User: The target is the Imm-5-like domain-containing protein.

Target sequence: MRDIRFVAEHRGGLLKKEDHCLLMNWACDCAEHVFPLYGDIKDLRVKKAISAGRDWAEGIAPVGDAIKAAREVHSAAGESTDSLFAVIARSAGHAAATAHMADHCVGAAGYALKAVRIAGKAVDEERKWQDDKLSLKVRELVLSAREMKRI

Starting minibinder sequence: HELSPAEIYLERNRAYFEELSKSPPEEFAAFVREFDGEPDEDEQLEIEGYAAFEAGDEERFRELMEEERRVLRRLAAQ

In silico complex, binder last:
Amino acid sequence: MRDIRFVAEHRGGLLKKEDHCLLMNWACDCAEHVFPLYGDIKDLRVKKAISAGRDWAEGIAPVGDAIKAAREVHSAAGESTDSLFAVIARSAGHAAATAHMADHCVGAAGYALKAVRIAGKAVDEERKWQDDKLSLKVRELVLSAREMKRI
Amino acid sequence: HELSPAEIYLERNRAYFEELSKSPPEEFAAFVREFDGEPDEDEQLEIEGYAAFEAGDEERFRELMEEERRVLRRLAAQ
């Protein structure tokens, strides 16, 4: 069942545009934070997903750009045999997909935690970092959704 | 006359679909399946509504958006 709190106002949901943009930027923060675990990311589709998401949140790019970038980086994840790269790419894809449906921000965060786990790093410390980055305006919304999904 | 809530919803969806317009409807449908899996009732109506919008089928577009609005209002009432 879809969580109406993450459905944009223009689609009949409860999420105001300002909060939707805060969730997009948070999703992008979560995804980018784990890029260094892989090192030098050569596939430009990863960074393009993040720039498309941030440009959308700034109102300078249409949602269609973010959707296209999300699909492209999703393909990059599917093409890869490197599990750490694939998870980082899926995090970036869900960050960009947040433009269409904001609950993807939780997915971006979840894949970032998975990247941390694969890299053998402290997942609980990363989760705390992610939660601390949340704007107060959307913190209760995201934390409650993370609890329901156990991420 | 003031616009009704349903008319406001419709005009917001026009603006939104104009932002989608660089993606063909089939590519938008593929995106939804890739990231959300099988479309929920509201997502299926969004997919069909965007296809009607891009085809210029105003009557079908309005019909689908009104139905989607009813679905989402039911979810909000739960």

Expert: All structures and binding effects here are computed estimates, and only experiments could confirm them.

User: What does mutating Lys22 to Ser do, in the binder's loop after helix 1?

Expert: The predicted effect is positive. Lys22 has no stable partner, whereas Ser22 hydrogen bonds to the side chain and backbone of the target's Asp65. Neighboring Ser23 also settles against the target's Gly64 and Ile67, suggesting that a small polar residue lets this loop sit closer. This candidate becomes the parent sequence.

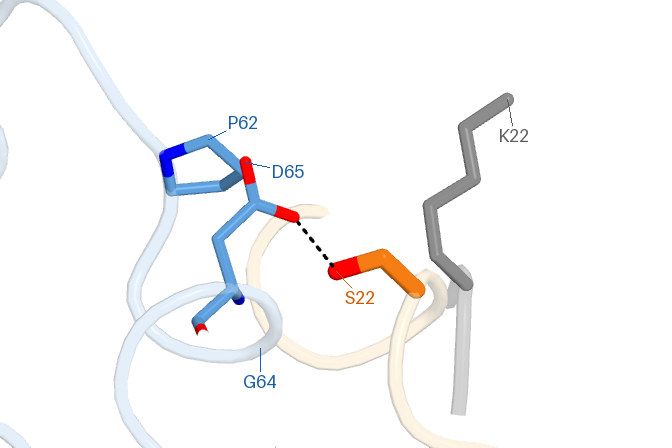
Lys22 to Ser near the target's Pro62, Gly64 and Asp65, with the old side chain gray, the new one orange and target residues blue. Dashes in these pictures mark polar contacts in a single prediction; the description keeps to bonds found in a majority of the models.

User: What about Asn13 to Leu, in helix 1?

Expert: The predicted effect is neutral, so the parent sequence stays. Asn13 only grazes the target's His10 and Arg11. Leucine rests against Arg11, but the binder's Tyr16 loses its contact there, perhaps making an even trade.

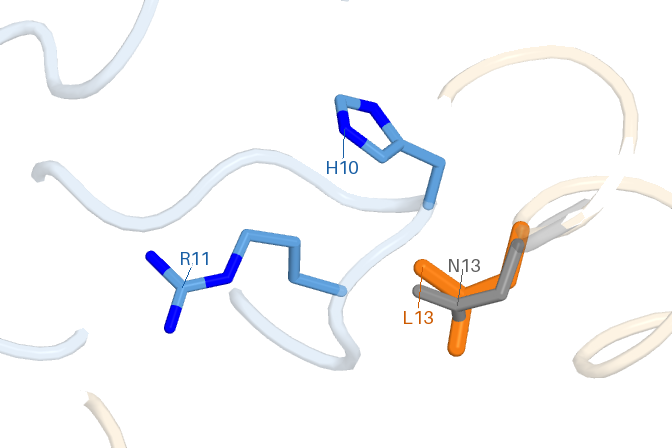
Asn13 to Leu beside the target's His10 and Arg11.

User: And Phe31 to Ser, in helix 2?

Expert: The predicted effect is strongly negative, and the mutation is dropped. The phenyl ring lies against the target's Ile67, Ala70, Arg71, Ala97 and His100, while serine reaches only Arg71. This largely nonpolar patch appears to need a large side chain to cover it.

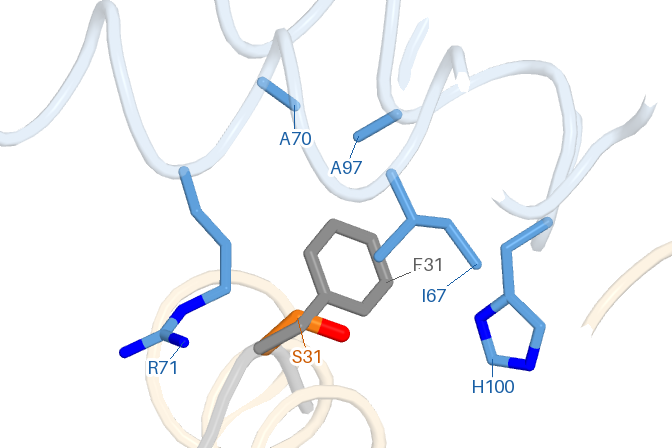
Phe31 to Ser among the target's Ile67, Ala70, Arg71, Ala97 and His100.

User: Suppose Leu20 to Met in helix 1 comes with Asp42 to Tyr in helix 3?

Expert: Together they have a positive predicted effect. Leu20 touches the target's Val63, and the longer, flexible methionine also reaches Ile67. Tyr42 trades aspartate's salt bridge with the target's Arg2 for a hydrogen bond to Arg11 and packing against Met101. The binder's Tyr16 also gains a hydrogen bond to the target's His100. Either mutation could be responsible, and both enter the parent sequence.

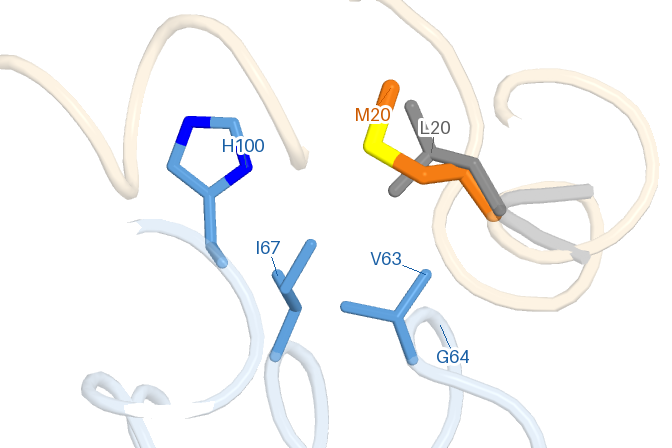
Leu20 to Met near the target's Val63, Gly64, Ile67 and His100.

User: How does Phe31 to Val fare with Glu43 to Thr, in helix 3?

Expert: The predicted effect is negative, and neither is kept. Valine retains the target's Ile67 and Arg71 but loses Ala70, Ala97 and His100. Thr43 replaces a salt bridge to the target's Arg2 with a hydrogen bond. The lost ring is a plausible cause, given the serine result, though this pair cannot isolate it.

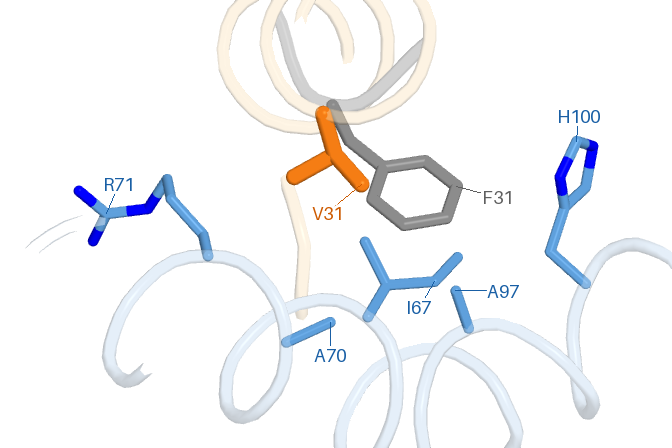
Phe31 to Val facing the target's Ile67, Ala70, Arg71, Ala97 and His100.

User: What about Glu43 to Asp with Leu75 to Tyr, in helix 4?

Expert: This pair is negative in its predicted effect and is discarded. The shorter Asp43 keeps the salt bridge to the target's Arg2 but stops packing against it, and the binder's Asp36 replaces Asp40 as another partner of that arginine. Tyr75 adds the target's Ile4 to leucine's contacts with Met1 and Arg2. These shifts do not clearly explain the decline.

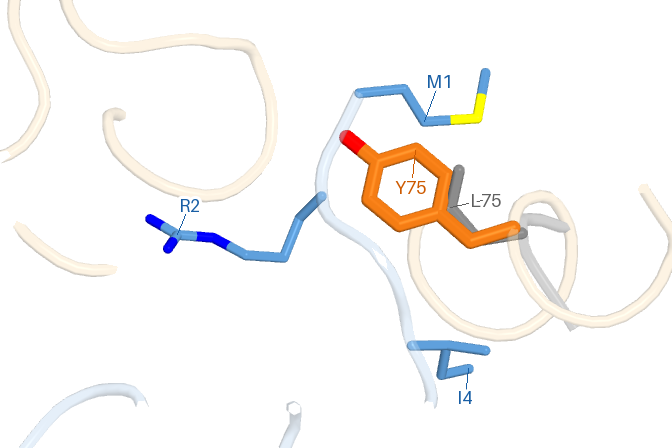
Leu75 to Tyr beside the target's Met1, Arg2 and Ile4.

User: And Arg12 to Gln, in helix 1, with Glu43 to Arg?

Expert: The predicted effect is negative, leaving the parent sequence unchanged. Gln12 touches the target's His10 just as arginine does. Arg43 reaches the target's His100 but puts a positive charge beside Arg2, where glutamate forms a salt bridge, and the binder's Asp40 loses its bridge to Arg2 too. Repulsion is the likelier explanation.

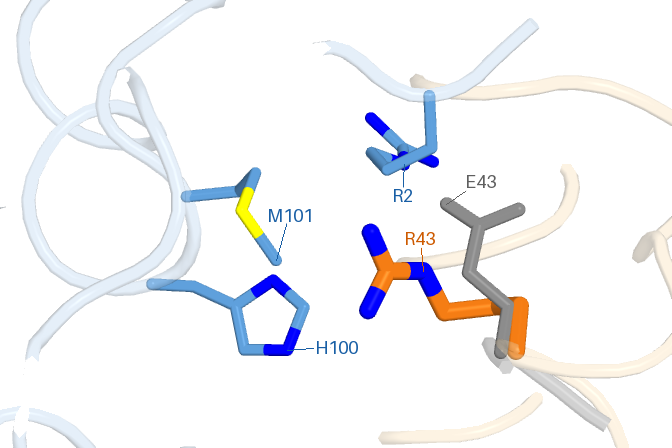
Glu43 to Arg near the target's Arg2, His100 and Met101.

User: What happens with Glu19 to Leu in helix 1, Phe28 to His and Phe35 to Thr in helix 2, and Leu72 to Trp in helix 4?

Expert: The predicted effect is strongly negative, and the set is rejected. No reliable binding arrangement emerges, so the new contacts are unknown. In the parent sequence, Glu19 meets the target's Pro62 and Gly64, Phe28 meets Ile67 and His100, Phe35 covers a patch around His94, and Leu72 meets Ile4 and Gly12. Losing both phenyl rings may be costly, but no single mutation can be blamed.

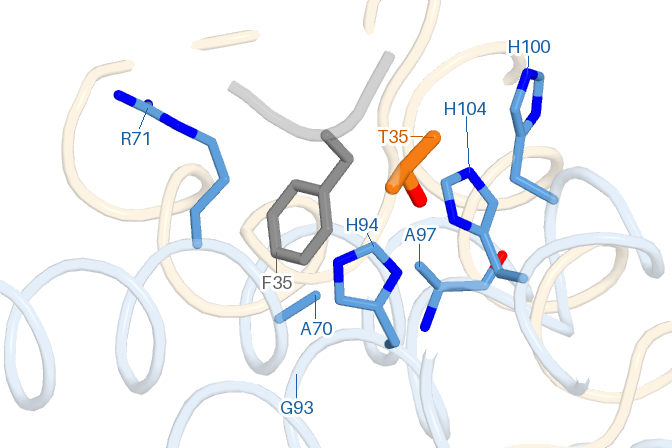
Phe35 to Thr, overlaid on the parent's pose, near the target's Ala70, Gly93, His94, Ala97 and His104.

User: What does Phe35 to Asn do alone?

Expert: It has a negative predicted effect and is not retained. Phenylalanine contacts the target's Ala70, His74, Gly93, His94, Ala97 and His104. Asparagine hydrogen bonds to His74 and touches His104 but leaves the rest. Small residues such as glycine and alanine make room for a ring, and a hydrogen bond apparently cannot replace that packing.

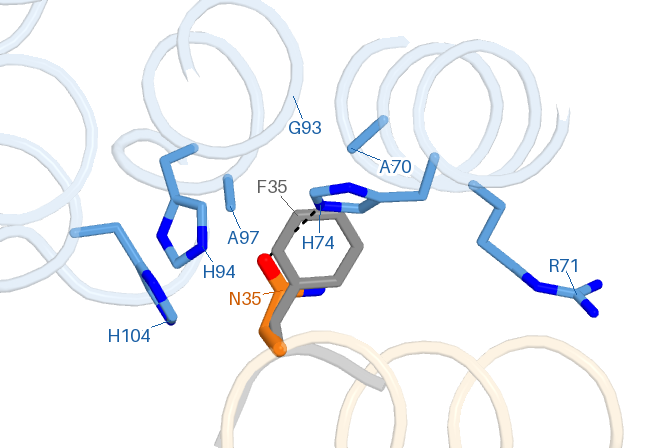
Phe35 to Asn among the target's Ala70, His74, Gly93, His94, Ala97 and His104.

User: How about Ser22 to Gly with Glu34 to Leu, in helix 2?

Expert: Here the predicted effect is strongly negative, so both are dropped. Glycine loses serine's hydrogen bonds to the target's Gly64 and Asp65 and may loosen the loop. Leu34 still touches the target's His74 but cannot form glutamate's salt bridge with Arg71, although the binder's Glu27 picks one up. Either loss could matter.

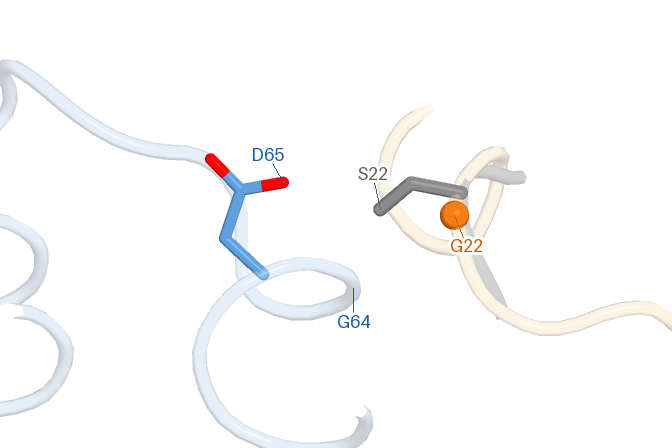
Ser22 to Gly beside the target's Gly64 and Asp65.

User: What about Met20 to Leu, Glu27 to Asp and Phe28 to Tyr in helix 2, and Glu38 to Asp in the following loop?

Expert: The combination's predicted effect is strongly negative, and the parent sequence stands. Leu20 keeps the target's Val63 and Tyr28 keeps His100, but both lose Ile67. Position 27 only brushes the target's Arg71 with either acid, and position 38 has no lasting contact. Uncovering the hydrophobic Ile67 is a reasonable suspect.

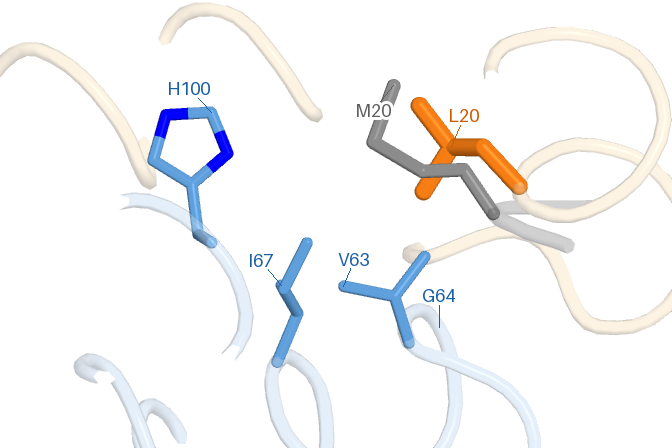
Met20 to Leu near the target's Val63, Gly64, Ile67 and His100.

User: And Asn13 to Asp, Asp40 to Trp in the loop before helix 3, Glu46 to His in helix 3, and Leu72 to Ile?

Expert: The predicted effect is neutral, and none is adopted. Asp13 loses the hydrogen bond that Asn13 now makes to the target's Arg11. Trp40 and His46 replace salt bridges with packing, against the target's Arg2 and Arg11 respectively, and His46 loses a hydrogen bond to His100. Ile72 shifts from the target's Ile4 to Val7 and Arg11, keeping Gly12. New bridges from the binder's Asp36 and Glu43 to those arginines may compensate.

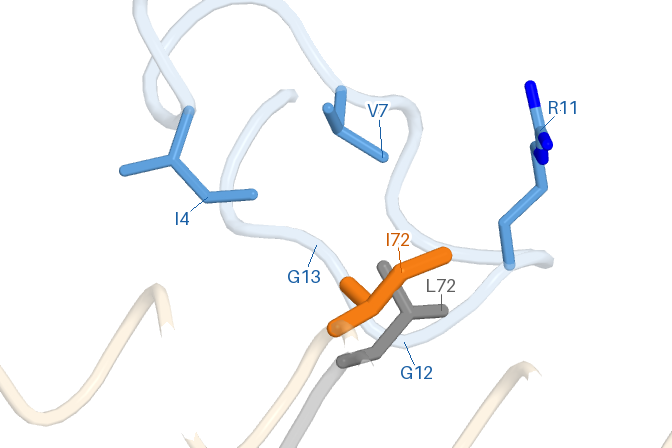
Leu72 to Ile near the target's Ile4, Val7, Arg11 and Gly12.

User: How does Asn13 to Leu fare in the current parent sequence?

Expert: Again the predicted effect is neutral, and asparagine stays. Leucine gives up the hydrogen bond to the target's Arg11, and the binder's Glu68 loses its salt bridge there. Neither interaction seems essential.

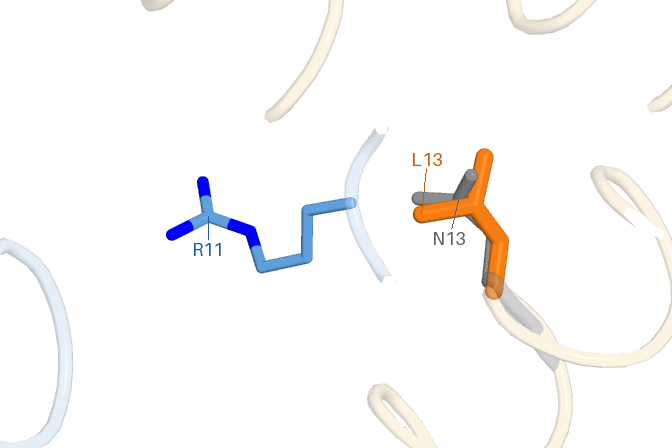
Asn13 to Leu beside the target's Arg11.

User: What about Tyr9 to Ala in helix 1, Ser23 to Tyr in the following loop, Phe31 to Trp and Glu43 to Tyr?

Expert: Overall the predicted effect is neutral, so nothing carries forward. Ala9 loses tyrosine's packing against the target's Arg11 and Gly12. Tyr23 keeps the target's Ile67, trades Gly64 for Lys68 and hydrogen bonds to Arg71. Tyr43 gives up the salt bridge but lies against the target's Arg2, His100 and Met101. Trp31 preserves most of phenylalanine's contacts and hydrogen bonds to the backbone of the target's Ile67, consistent with this site accepting a large aromatic.

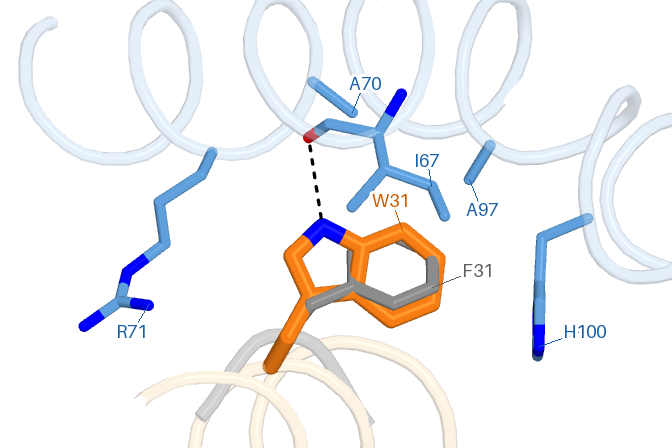
Phe31 to Trp among the target's Ile67, Ala70, Arg71, Ala97 and His100.

User: And Phe35 to Asn together with Leu75 to Phe?

Expert: A negative effect is predicted, and the pair is set aside. Asn35 hydrogen bonds to the target's His74 and His104 but abandons the ring's broad packing. Phe75 adds the target's Ile4 to Met1 and Arg2. Since Asn35 is unfavorable alone, it probably accounts for the decline.

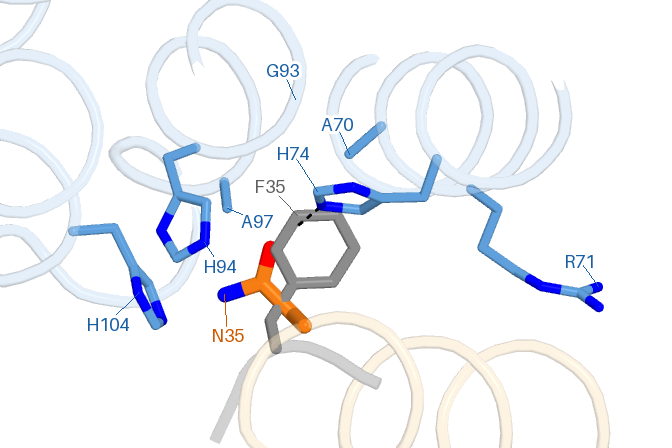
Phe35 to Asn facing the target's Ala70, His74, Gly93, His94, Ala97 and His104.

User: What does Glu27 to Gln do?

Expert: Its predicted effect is neutral, so glutamate remains. Both side chains make only glancing contact with the target's Arg71, so removing the charge seems to cost little here.

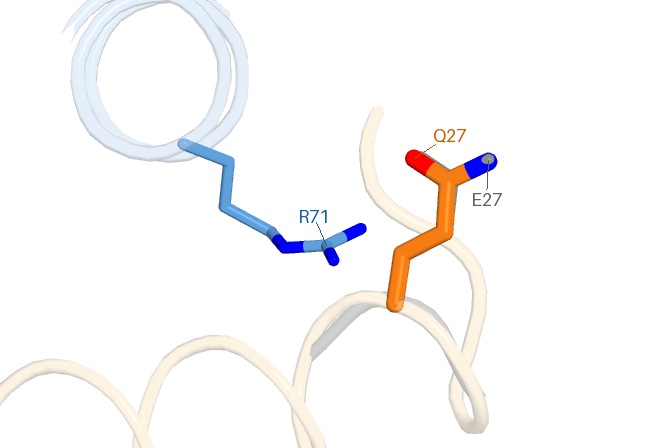
Glu27 to Gln beside the target's Arg71.

User: How about Tyr9 to His, Ser23 to Val, Glu43 to Ser and Glu46 to Asp?

Expert: The predicted effect is positive, and this candidate becomes the parent sequence. Val23 extends serine's packing on the target's Gly64 and Ile67 to Lys68, while His9 largely withdraws from Arg11 and Gly12. Ser43 hydrogen bonds to the target's Arg2 in place of a salt bridge, and Asp46 keeps the bridge to Arg11 but loses the hydrogen bond to His100. The binder's Glu27 and Asp36 gain bridges to the target's Arg71 and Arg2 respectively, though Ser22 loses its bonds to Asp65. Valine's added nonpolar surface may help, but the credit cannot be divided.

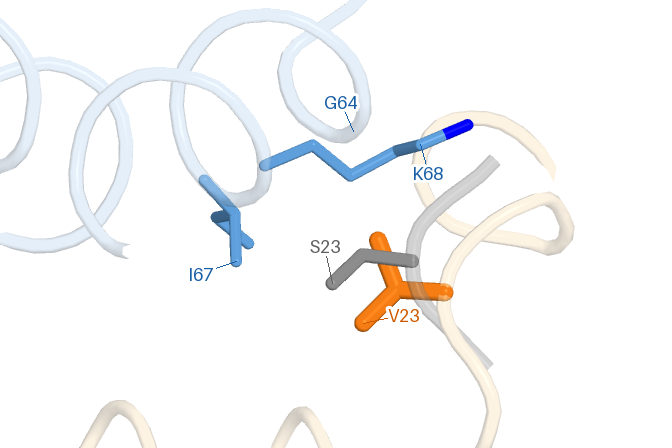
Ser23 to Val against the target's Gly64, Ile67 and Lys68.

User: What about Asp36 to Ser, at the end of helix 2?

Expert: The predicted effect is neutral, and Asp36 is kept. Serine loses the salt bridge to the target's Arg2 and the hydrogen bond to His104. The binder's Asp40 takes over the bridge, suggesting that nearby acids can stand in for each other.

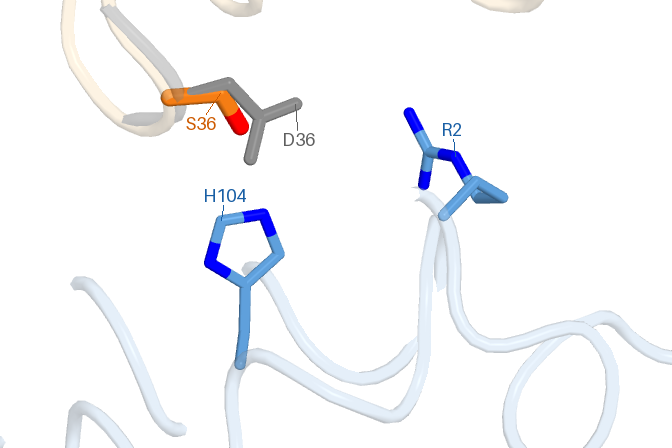
Asp36 to Ser near the target's Arg2 and His104.

User: And Ala76 to Gln, in helix 4?

Expert: This mutation is neutral in its predicted effect and is left out. Alanine scarcely reaches the target's Ile4, while glutamine rests against Ile4 and Leu14. Extra contact from a polar side chain at this edge brings no evident benefit.

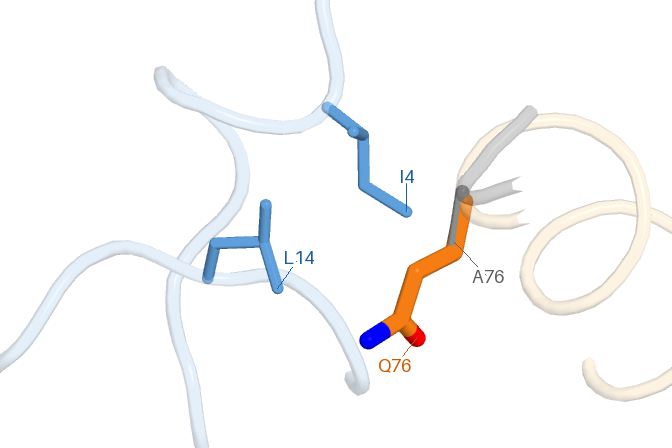
Ala76 to Gln beside the target's Ile4 and Leu14.

User: Which design is best overall, and what does this target want from a binder?

Expert: The best design combines Tyr9 to His, Leu20 to Met, Lys22 to Ser, Ser23 to Val, Asp42 to Tyr, Glu43 to Ser and Glu46 to Asp. Its predicted binding is far better than the starting design's, with a confidently modelled interface.

Final sequence: HELSPAEIHLERNRAYFEEMSSVPPEEFAAFVREFDGEPDEYSQLDIEGYAAFEAGDEERFRELMEEERRVLRRLAAQ

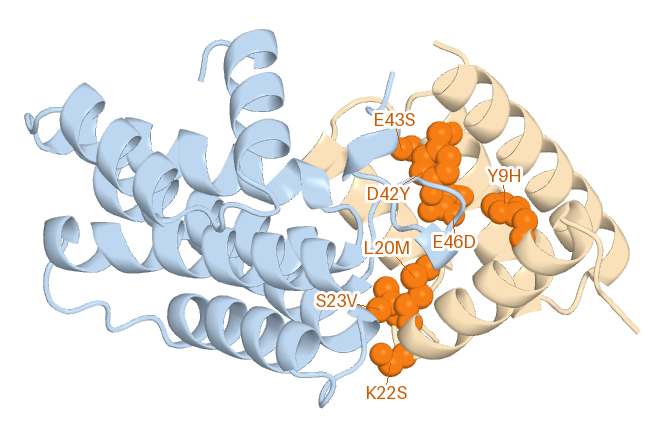
The final complex, with the target pale blue, the binder pale orange and side chains that differ from the start as orange spheres.

Most clearly, the predictions favor large aromatic side chains at binder positions 31 and 35, covering the target from Ile67 to His74 and from Gly93 to His100. They also favor nonpolar packing around the target's Ile67, supplied by Met20, Val23 and Phe28, although that evidence comes from combined mutations. Serine is preferred to lysine at position 22, even though its hydrogen bonds to the target's Asp65 do not persist.

Around this core, the favored design places acidic or hydrogen-bonding groups by the target's arginines: Glu27 and Glu34 at Arg71, Asp36 and Ser43 at Arg2, and Asp46 at Arg11. Some of these pairings appear interchangeable. The binder's Tyr16 and Tyr42 lie against the target's His100 and Met101, while single changes at binder positions 13, 27, 36 and 76 make little difference.

The predictions argue against small or polar replacements for Phe31 and Phe35 and, more tentatively, against uncovering the target's Ile67, placing a positive charge beside its Arg2, or removing the polar groups of the binder's Ser22 and Glu34 together.